The target is a small DUF2283 domain-containing protein, DUF meaning domain of unknown function. The site is a run of beta strands with their neighboring loops and the C-terminal tail, and the binder is an antibody Fv.

Target sequence: MRMTYDASVDAAYIYVIDHIGAGAVRETHPCEPGGGKGVFNLDFDESGRLLRIEVLGARSILPAEVLNKAEWPSTHAVLGDKR

Starting Fv: VH: EVQLQQSGPELVKPGASVKMSCKASGYDFTSHDMHWVKQKPGQGLEWIGYIVTYSGSTKYNEKFKGKATLTSDKSSSTAYMELSSLTSEDSAVYYCARGTAFDYWGQGTLVTVSA VL: DIVMTQSPATLSVTPGDRVSLSCRASQSVSLGLHWYRQKSHESPRLLIKYVFLLESGIPSRFSGSGSGSDFTLSINSVEPEDVGVYYCQNYRKGKATFGSGTKLEIK

This is the structural model for those sequences.
């Protein structure tokens, strides 16, 4: 499993698999830890298997030490993640 | 930068069909579903449906089943919507918008149905 | 089927006012509640996603709150550029439903 963090939009991604094919994410279930600080989006395939976790507002809901060790997003990623 | 460029305005007669386009640039076209939204003059927004740009699978608002047909072409990064059996109720601006949070919208295509 | 009801239909304000726009869902909805502003002759623009997350580039005077079936968009000091129609939207399992809209005007 690997993690990326893009500080410019405060979004982190925790990948359950290394590569998510185009169109593989079919269901997303948002949840929050409370307090309106950020959102965890659980991304599933059409079979209900977890592919990745998108973390919006990541500075507020993930430990700083975890974010500091995260990889940069691919330099070829355009404005977002593949879904 | 992400852009959704829609085709130009259409003036059509009742009973005809029209096909409009939404060309995406600045991102991987297949990474997001494409949604379509109707707005009649002076009125609110009405969701039509979406297409999974990777697979071509579609989902429609029941109100628009039989009225709208969504397709896409991965090689040109373009989504299409065809409206059939046009009536005056179909006169509206039609937007494409990138799912899931509709973070980018096209500029809209005006369709005017006039005898 | 979820119905999204917005109130008031029209809100006339003076620059600098604090305003609140209401969005009520006919059923409890989760975090799939987003807000858009449409200025005259423009496409809608995303302001707030997931109830409370401000979209990049949106001024901090905008905020969102709520839970269950009752949601609020707040502008803590209205500016003339904020004129437009505000829509809430529920998004769930690929299906989107828009509210009826609130028109914000300057007196």
């Amino acid at each position: 499993m690997r993690m990326t963090y893009d500080a410019s939009v405060d979004a982190a991604y925790i990948y359950v698999i290394d590569h998510i094919g185009a169109g593989a994410v079919r269901e997303t279930h948002p949840c929050e830890p409370g307090g309106g600080k950020g959102v965890f989006n659980l991304d599933f395939d059409e079979s209900g298997r977890l592919l990745r976790i998108e973390v919006l507002g990541a500075r507020s809901i993930l430990p700083a030490e975890v974010l500091n060790k995260a990889e940069w997003p691919s330099t070829h990623a355009v404005l977002g993640d593949k879904r | 930068e992400v852009q959704l460029q829609q085709s130009g305005p259409e003036l059509v007669k009742p009973g005809a069909s029209v096909k409009m386009s939404c060309k995406a640039s600045g991102y991987d076209f297949t990474s997001h579903d494409m949604h379509w939204v109707k707005q009649k003059p002076g009125q609110g927004l009405e969701w039509i449906g979406y297409i999974v740009t990777y697979s071509g699978s579609t989902k429609y608002n029941e109100k628009f089943k039989g009225k709208a047909t969504l397709t896409s072409d991965k090689s040109s990064s373009t989504a299409y919507m065809e409206l059939s059996s046009l009536t005056s109720e179909d006169s509206a601006v039609y937007y494409c918008a990138r799912g899931t949070a509709f973070d980018y919208w096209g500029q809209g295509t005006l369709v005017t149905v006039s005898a | 089927d979820i119905v999204m009801t917005q109130s008031p239909a029209t809100l006339s304000v003076t620059p600098g006012d604090r305003v609140s726009l209401s969005c009520r869902a006919s059923q409890s909805v989760s975090l799939g509640l987003h807000w858009y502003r449409q200025k005259s002759h423009e496409s809608p623009r995303l302001l707030i996603k997931y109830v409370f997350l401000l979209e990049s580039g949106i001024p901090s005077r905008f905020s969102g709150s709520g839970s269950g079936s009752d949601f609020t968009l707040s502008i803590n000091s209205v500016e003339p550029e904020d004129v437009g129609v505000y829509y809430c939207q529920n998004y769930r399992k690929g299906k989107a439903t828009f509210g009826s809209g609130t028109k914000l005007e300057i007196k």

All structures and changes in binding here come from computation, not experiment. H: and L: mark the heavy and light chains, and unprefixed residues belong to the target. Numbering is sequential along each chain rather than following an antibody scheme.

In the starting model, H:Asp33 forms a salt bridge with Arg26, H:Val52 packs on that arginine, and H:Tyr54 lies against Ala22 and Gly23. L:Leu31, L:Tyr50, L:Phe52 and L:Leu53 cover the surface from Pro30 across to Val39 and Leu56. Each round is compared with the parent sequence, meaning the best design so far.

## Round 1: H:Thr30

H:Thr30→Ser is computed to be about neutral. This CDR-H1 residue only grazes Ala22 and Gly23, as either threonine or serine, so the missing methyl group probably had little to do. The parent sequence stays.

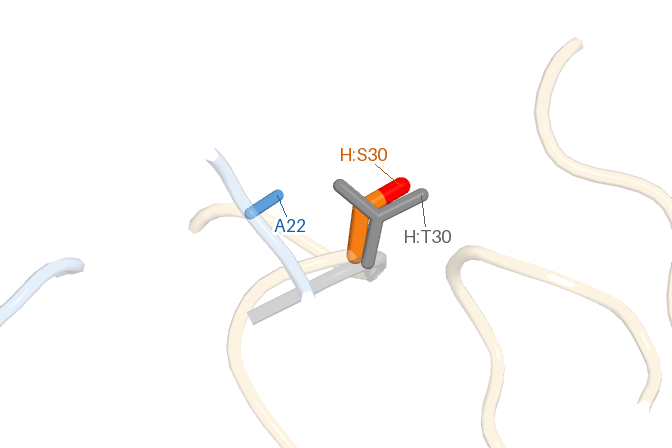
H:Thr30→Ser beside Ala22, with the old side chain in gray, the new one in orange and the target in blue. The close-ups each come from a single predicted structure, whose polar contacts are dashed; the text goes by what most predictions agree on, which may be fewer bonds.

## Round 2: L:Leu31

L:Leu31→Val underperforms badly in silico. The CDR-L1 leucine packs on Pro30, Cys31 and Glu32, whereas the valine variant yields no reliable binding pose. Valine is also hydrophobic, but it is shorter and branches next to the backbone, which suggests that leucine's reach and shape matter here. The swap is dropped.

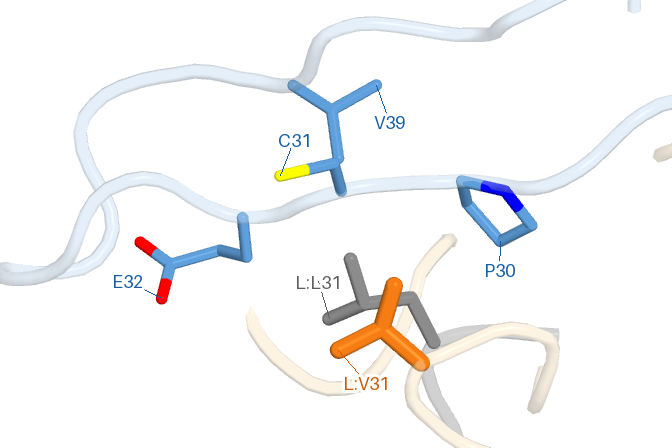
L:Leu31→Val with Pro30, Cys31, Glu32 and Val39.

## Round 3: H:Tyr50, L:Leu31 and L:Phe52

H:Tyr50→Asn/L:Leu31→Ala/L:Phe52→Leu is far inferior by the score and is discarded. Again the binder cannot be placed with confidence. In the parent sequence, H:Tyr50 just brushes Arg26, while L:Phe52 in CDR-L2 covers Glu32, Gly36, Gly38 and Val39. Shortening L:Leu31 could be enough to explain this, given round 2, but the swaps cannot be separated.

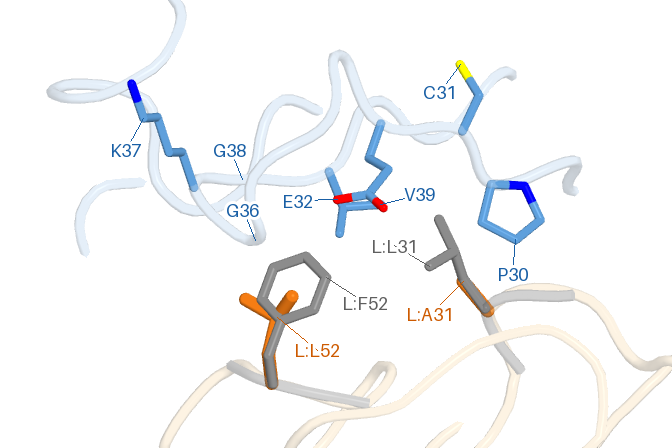
L:Phe52→Leu/L:Leu31→Ala laid onto the earlier pose, with Pro30 to Glu32 and Gly36 to Val39.

## Round 4: H:Tyr54 and H:Phe102

H:Tyr54→Ala/H:Phe102→Trp is computed to be favorable and becomes the parent sequence. In CDR-H2, the alanine keeps the contact with Ala22 but gives up Gly23. Neither aromatic residue at H:102 in CDR-H3 touches the target steadily, and elsewhere L:Lys93 begins to pack on Glu27.

The contacts do not readily explain the gain, and neither swap can take the credit alone. They do indicate that a large ring is not required beside Ala22.

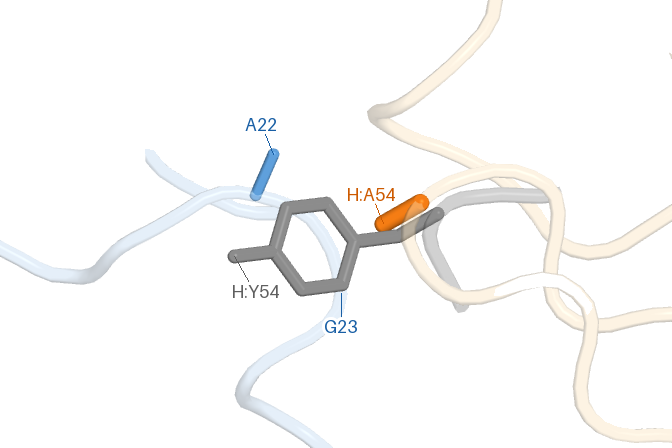
H:Tyr54→Ala with Ala22 and Gly23.

## Round 5: H:Thr30, L:Leu31 and L:Phe52

H:Thr30→Phe/L:Leu31→Asn/L:Phe52→Tyr underperforms in silico and is not kept. The Fv adopts a different pose. L:Asn31 leaves the Pro30 stretch to pack on Thr28 and hydrogen bond with Asn41, L:Tyr52 moves from the glycine loop to Pro30, and the backbone of H:Phe30 hydrogen bonds with Arg59. These new polar contacts apparently do not make up for the original packing.

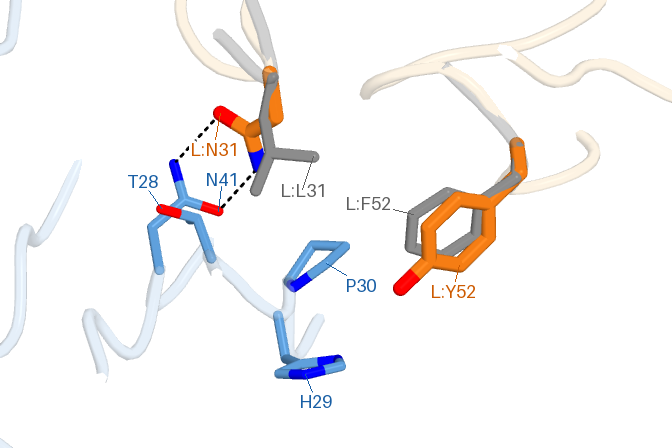
L:Leu31→Asn/L:Phe52→Tyr with Thr28, His29, Pro30 and Asn41, the old binder laid onto the new pose.

## Round 6: L:Lys49 and L:Phe52

L:Lys49→Gln/L:Phe52→Leu is computed to be strongly unfavorable, so the parent sequence stands. No dependable pose emerges. The framework lysine has only a glancing contact with Leu56, making the phenylalanine the likelier loss, although this is not isolated. Glycines leave their backbone exposed, and a flat ring can lie against it more closely than a branched leucine.

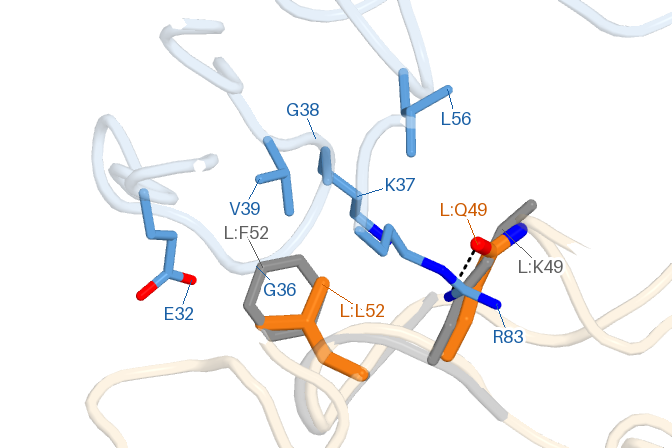
L:Phe52→Leu/L:Lys49→Gln with Glu32, Gly36 to Val39, Leu56 and Arg83.

## Round 7: H:Thr30 and H:Tyr50

By the score, H:Thr30→Ile/H:Tyr50→Ile is inferior and goes no further. H:Ile30 packs on Ala22, which threonine only skims, while H:Ile50 loses the tyrosine's faint contact with Arg26. That small trade hardly accounts for the result. The tyrosine may help support the neighboring loops, but that is conjecture.

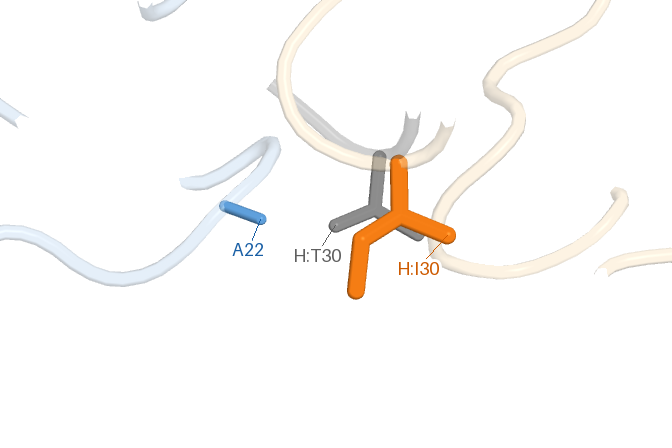
H:Thr30→Ile beside Ala22.

## Round 8: H:Thr30

H:Thr30→Met makes essentially no difference in silico. The longer, flexible side chain packs on Ala22, yet the extra contact brings no predicted benefit. Together with the serine result, this suggests a tolerant position at the rim of the interface. Threonine remains.

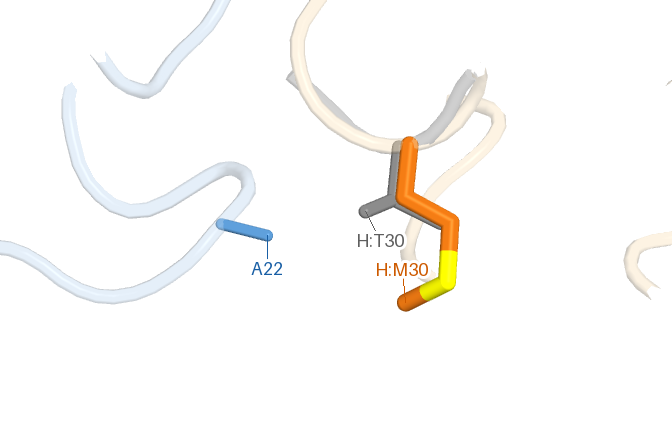
H:Thr30→Met beside Ala22.

## Round 9: H:Thr30, L:Phe52 and L:Leu53

H:Thr30→Val/L:Phe52→Tyr/L:Leu53→Ala is computed to be highly unfavorable and is dropped. L:Tyr52 retains Gly36 and Gly38 but loses Glu32 and Val39. L:Ala53 still touches Leu56 but, unlike leucine, misses Val39. L:Tyr50 also loses its hydrogen bond to Asn41.

H:Val30 gains packing on Ala22, L:Lys49 packs on Leu56, and H:Asp33 picks up a salt bridge with Arg83. A plausible reading is that these additions cannot replace the hydrophobic cover over Val39.

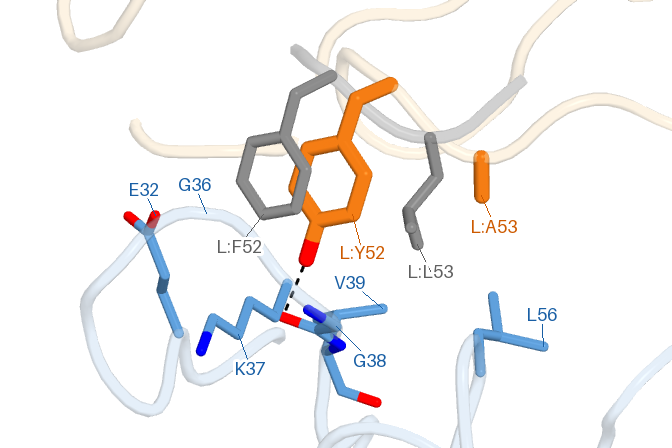
L:Phe52→Tyr/L:Leu53→Ala with Glu32, Gly36 to Val39 and Leu56.

## Round 10: H:Tyr50 and L:Tyr50

H:Tyr50→Val/L:Tyr50→Met falls far below the parent sequence by the score and is set aside. The model settles on no trustworthy pose. L:Tyr50 normally packs on Pro30, Val39, Asn41 and Leu56 and hydrogen bonds with Asn41, and methionine offers neither its ring nor its hydroxyl. That looks like the larger loss, though the heavy-chain swap may contribute.

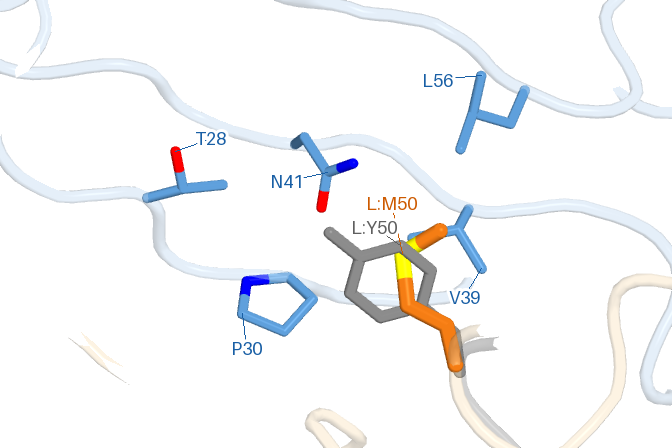
L:Tyr50→Met laid onto the earlier pose, with Thr28, Pro30, Val39, Asn41 and Leu56.

## Round 11: H:Thr30, H:His32 and L:Leu53

H:Thr30→Ile/H:His32→Gln/L:Leu53→Trp underperforms in silico, leaving the parent sequence unchanged. H:Ile30 again packs on Ala22, but H:Gln32 loses the histidine's packing and hydrogen bond to the Lys82 backbone. The bulky L:Trp53 keeps Leu56 and trades Val39 for Gly57.

L:Arg92 gains a salt bridge and L:Lys93 a backbone hydrogen bond, both with Glu27, while the contacts of H:Val52 with Arg26 and L:Tyr50 with Asn41 lose their packing and hydrogen bond, respectively. As in round 9, replacing L:Leu53 coincides with a disturbed fit around Val39 and Asn41.

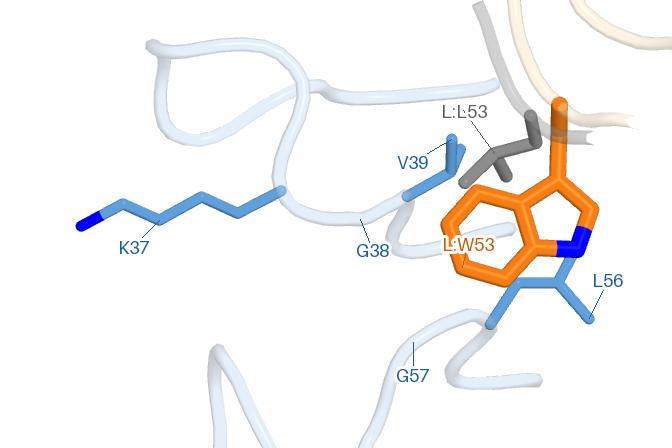
L:Leu53→Trp with Lys37, Gly38, Val39, Leu56 and Gly57.

## Round 12: L:Leu54

L:Leu54→Arg is computed to be unfavorable and is not carried forward. Neither side chain at this CDR-L2 position contacts the target consistently. Across the interface, H:Tyr50 gains a hydrogen bond to Arg26 and H:Val52 stops packing on it. The effect seems indirect, and the contacts leave its cause unclear.

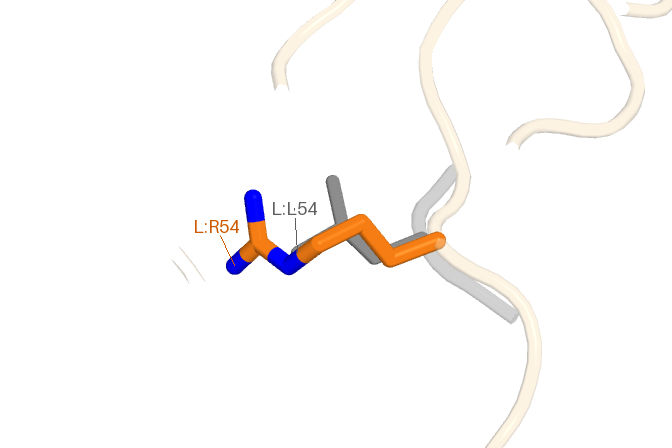
L:Leu54→Arg, with no target residue close enough to draw.

## Round 13: L:Arg92 and L:Lys93

L:Arg92→Thr/L:Lys93→Tyr is inferior by the score, so both CDR-L3 residues stay as they were. Position L:92 has no stable contact before or after, and L:Tyr93 packs on Glu27 just as lysine does. Removing positive charge near that glutamate may weaken a longer-range attraction, but the direct contacts show no clear cause.

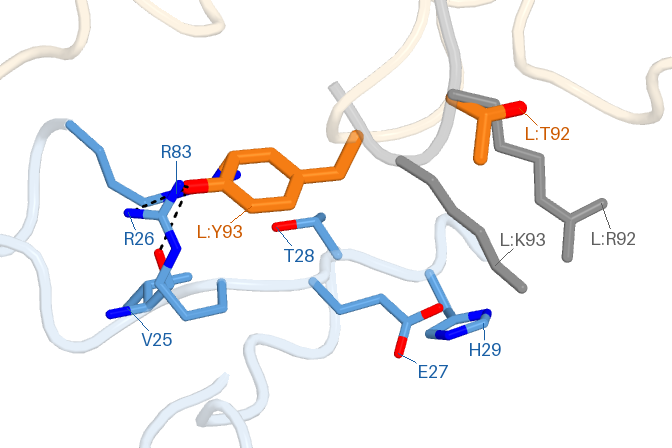
L:Lys93→Tyr/L:Arg92→Thr with Val25 to His29 and Arg83.

## Round 14: H:Ser31, H:Ser57 and H:Thr100

H:Ser31→Gln/H:Ser57→Val/H:Thr100→Arg outperforms the parent sequence in silico and replaces it. In CDR-H3, H:Thr100 only hydrogen bonds with Arg83. The arginine reaches much farther, forming salt bridges with Asp43 and Glu54 and a hydrogen bond with Thr28, while also packing and hydrogen bonding along the tail at Asp81 and Arg83. It does come close to the like-charged Arg52.

H:Gln31 packs on Ala22 and Gly80 and hydrogen bonds with the Gly80 backbone, where serine merely brushes the tail. H:57 stays clear of the target. Pairing arginine with the acidic residues is the most plausible source of the gain, but no variant tests it alone.

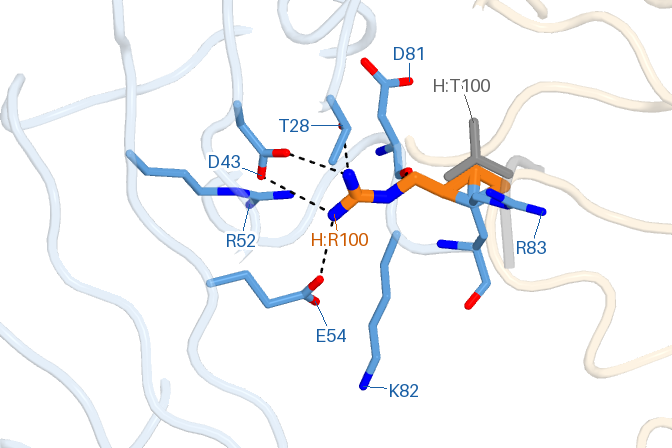
H:Thr100→Arg with Thr28, Asp43, Arg52, Glu54 and Asp81 to Arg83.

## Round 15: H:Ala101

H:Ala101→Tyr is computed to be favorable and joins the parent sequence. Alanine packs on Arg83 and shares a backbone hydrogen bond with it. Tyrosine gives up that bond, keeps the packing and adds a hydrogen bond to Glu54. Its ring and distant hydroxyl seem well suited to spanning the tail and the acidic strand residue.

The gain comes even though H:His32 stops packing on Lys82, H:Arg100 stops packing on Arg83, and L:Lys49 now sits near the positive charge of Arg83.

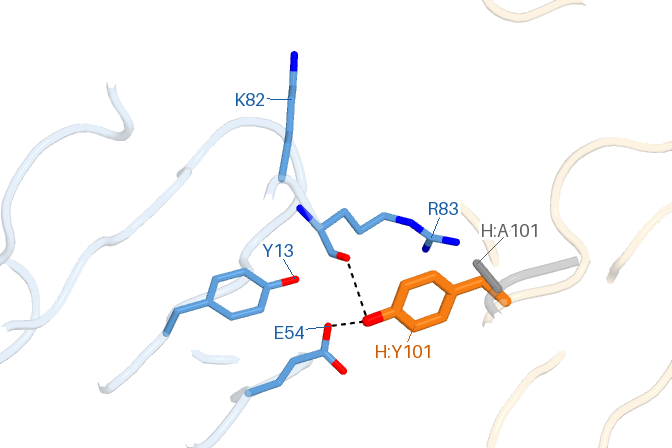
H:Ala101→Tyr with Tyr13, Glu54, Lys82 and Arg83.

## Round 16: L:Glu55

L:Glu55→Asp is roughly level by the score, and glutamate stays. The shorter aspartate loses the salt bridge from CDR-L2 to Arg83, and H:Tyr101 also stops packing on that residue. Since Arg83 ends the chain and may be mobile, these contacts could be worth less than they look.

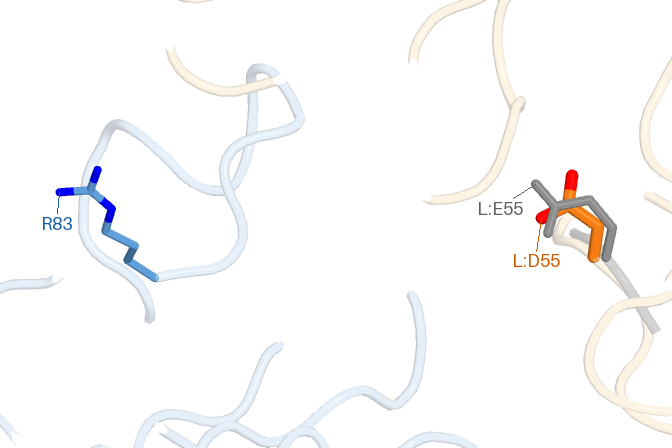
L:Glu55→Asp beside Arg83.

## Round 17: L:Phe52 and L:Glu55

L:Phe52→Asn/L:Glu55→Asp underperforms in silico and is not adopted. Phenylalanine covers Glu32 and Gly36 through Val39, whereas the small, polar asparagine only grazes Lys37. L:Leu53 comes away from Leu56, and L:Asp55 again lacks the salt bridge to Arg83. Because the aspartate swap is about neutral alone, the lost ring is the probable cause.

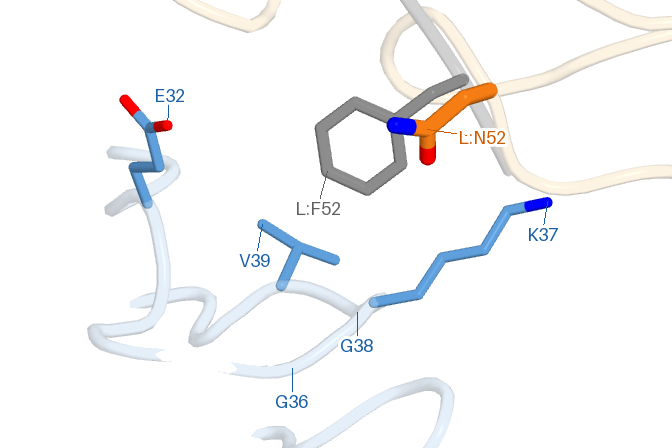
L:Phe52→Asn with Glu32 and Gly36 to Val39.

## The resulting design

The best design comes from round 15 and carries H:Ser31→Gln/H:Tyr54→Ala/H:Ser57→Val/H:Thr100→Arg/H:Ala101→Tyr/H:Phe102→Trp, with the light chain unchanged. It is far superior to the start by the score, although its predicted interface is only moderately confident.

Final Fv: VH: EVQLQQSGPELVKPGASVKMSCKASGYDFTQHDMHWVKQKPGQGLEWIGYIVTASGVTKYNEKFKGKATLTSDKSSSTAYMELSSLTSEDSAVYYCARGRYWDYWGQGTLVTVSA VL: DIVMTQSPATLSVTPGDRVSLSCRASQSVSLGLHWYRQKSHESPRLLIKYVFLLESGIPSRFSGSGSGSDFTLSINSVEPEDVGVYYCQNYRKGKATFGSGTKLEIK

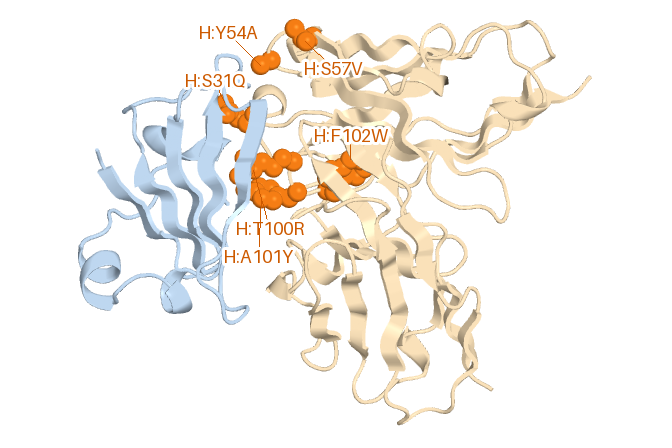
The final complex, with the target in pale blue, the binder in pale orange and the side chains that differ from the start as orange spheres.

## What this target wants

The predictions favor a closely fitted, largely hydrophobic light-chain surface: leucine at L:31 against Pro30 to Glu32, phenylalanine at L:52 over the glycine loop, leucine at L:53 on Val39 and Leu56, and tyrosine at L:50 hydrogen bonding with Asn41. Every variant altering one of these is computed to be unfavorable, though only L:31 is tested alone.

From CDR-H3, they favor long side chains that reach the acidic strand residues, with arginine at H:100 meeting Asp43 and Glu54 and tyrosine at H:101 hydrogen bonding with Glu54. H:Asp33 and H:Val52 hold Arg26 in the final model but are never varied, and H:Gln31 and H:Ala54 rest on Ala22.

The models argue against shrinking or reshaping the light-chain patch, putting arginine at L:54 or removing the CDR-L3 charges at L:92 and L:93 together. Replacing H:Tyr50 is also suspect, though it is only tried in combinations. Extra packing at H:30 and the salt bridge from L:55 to the tail make little predicted difference.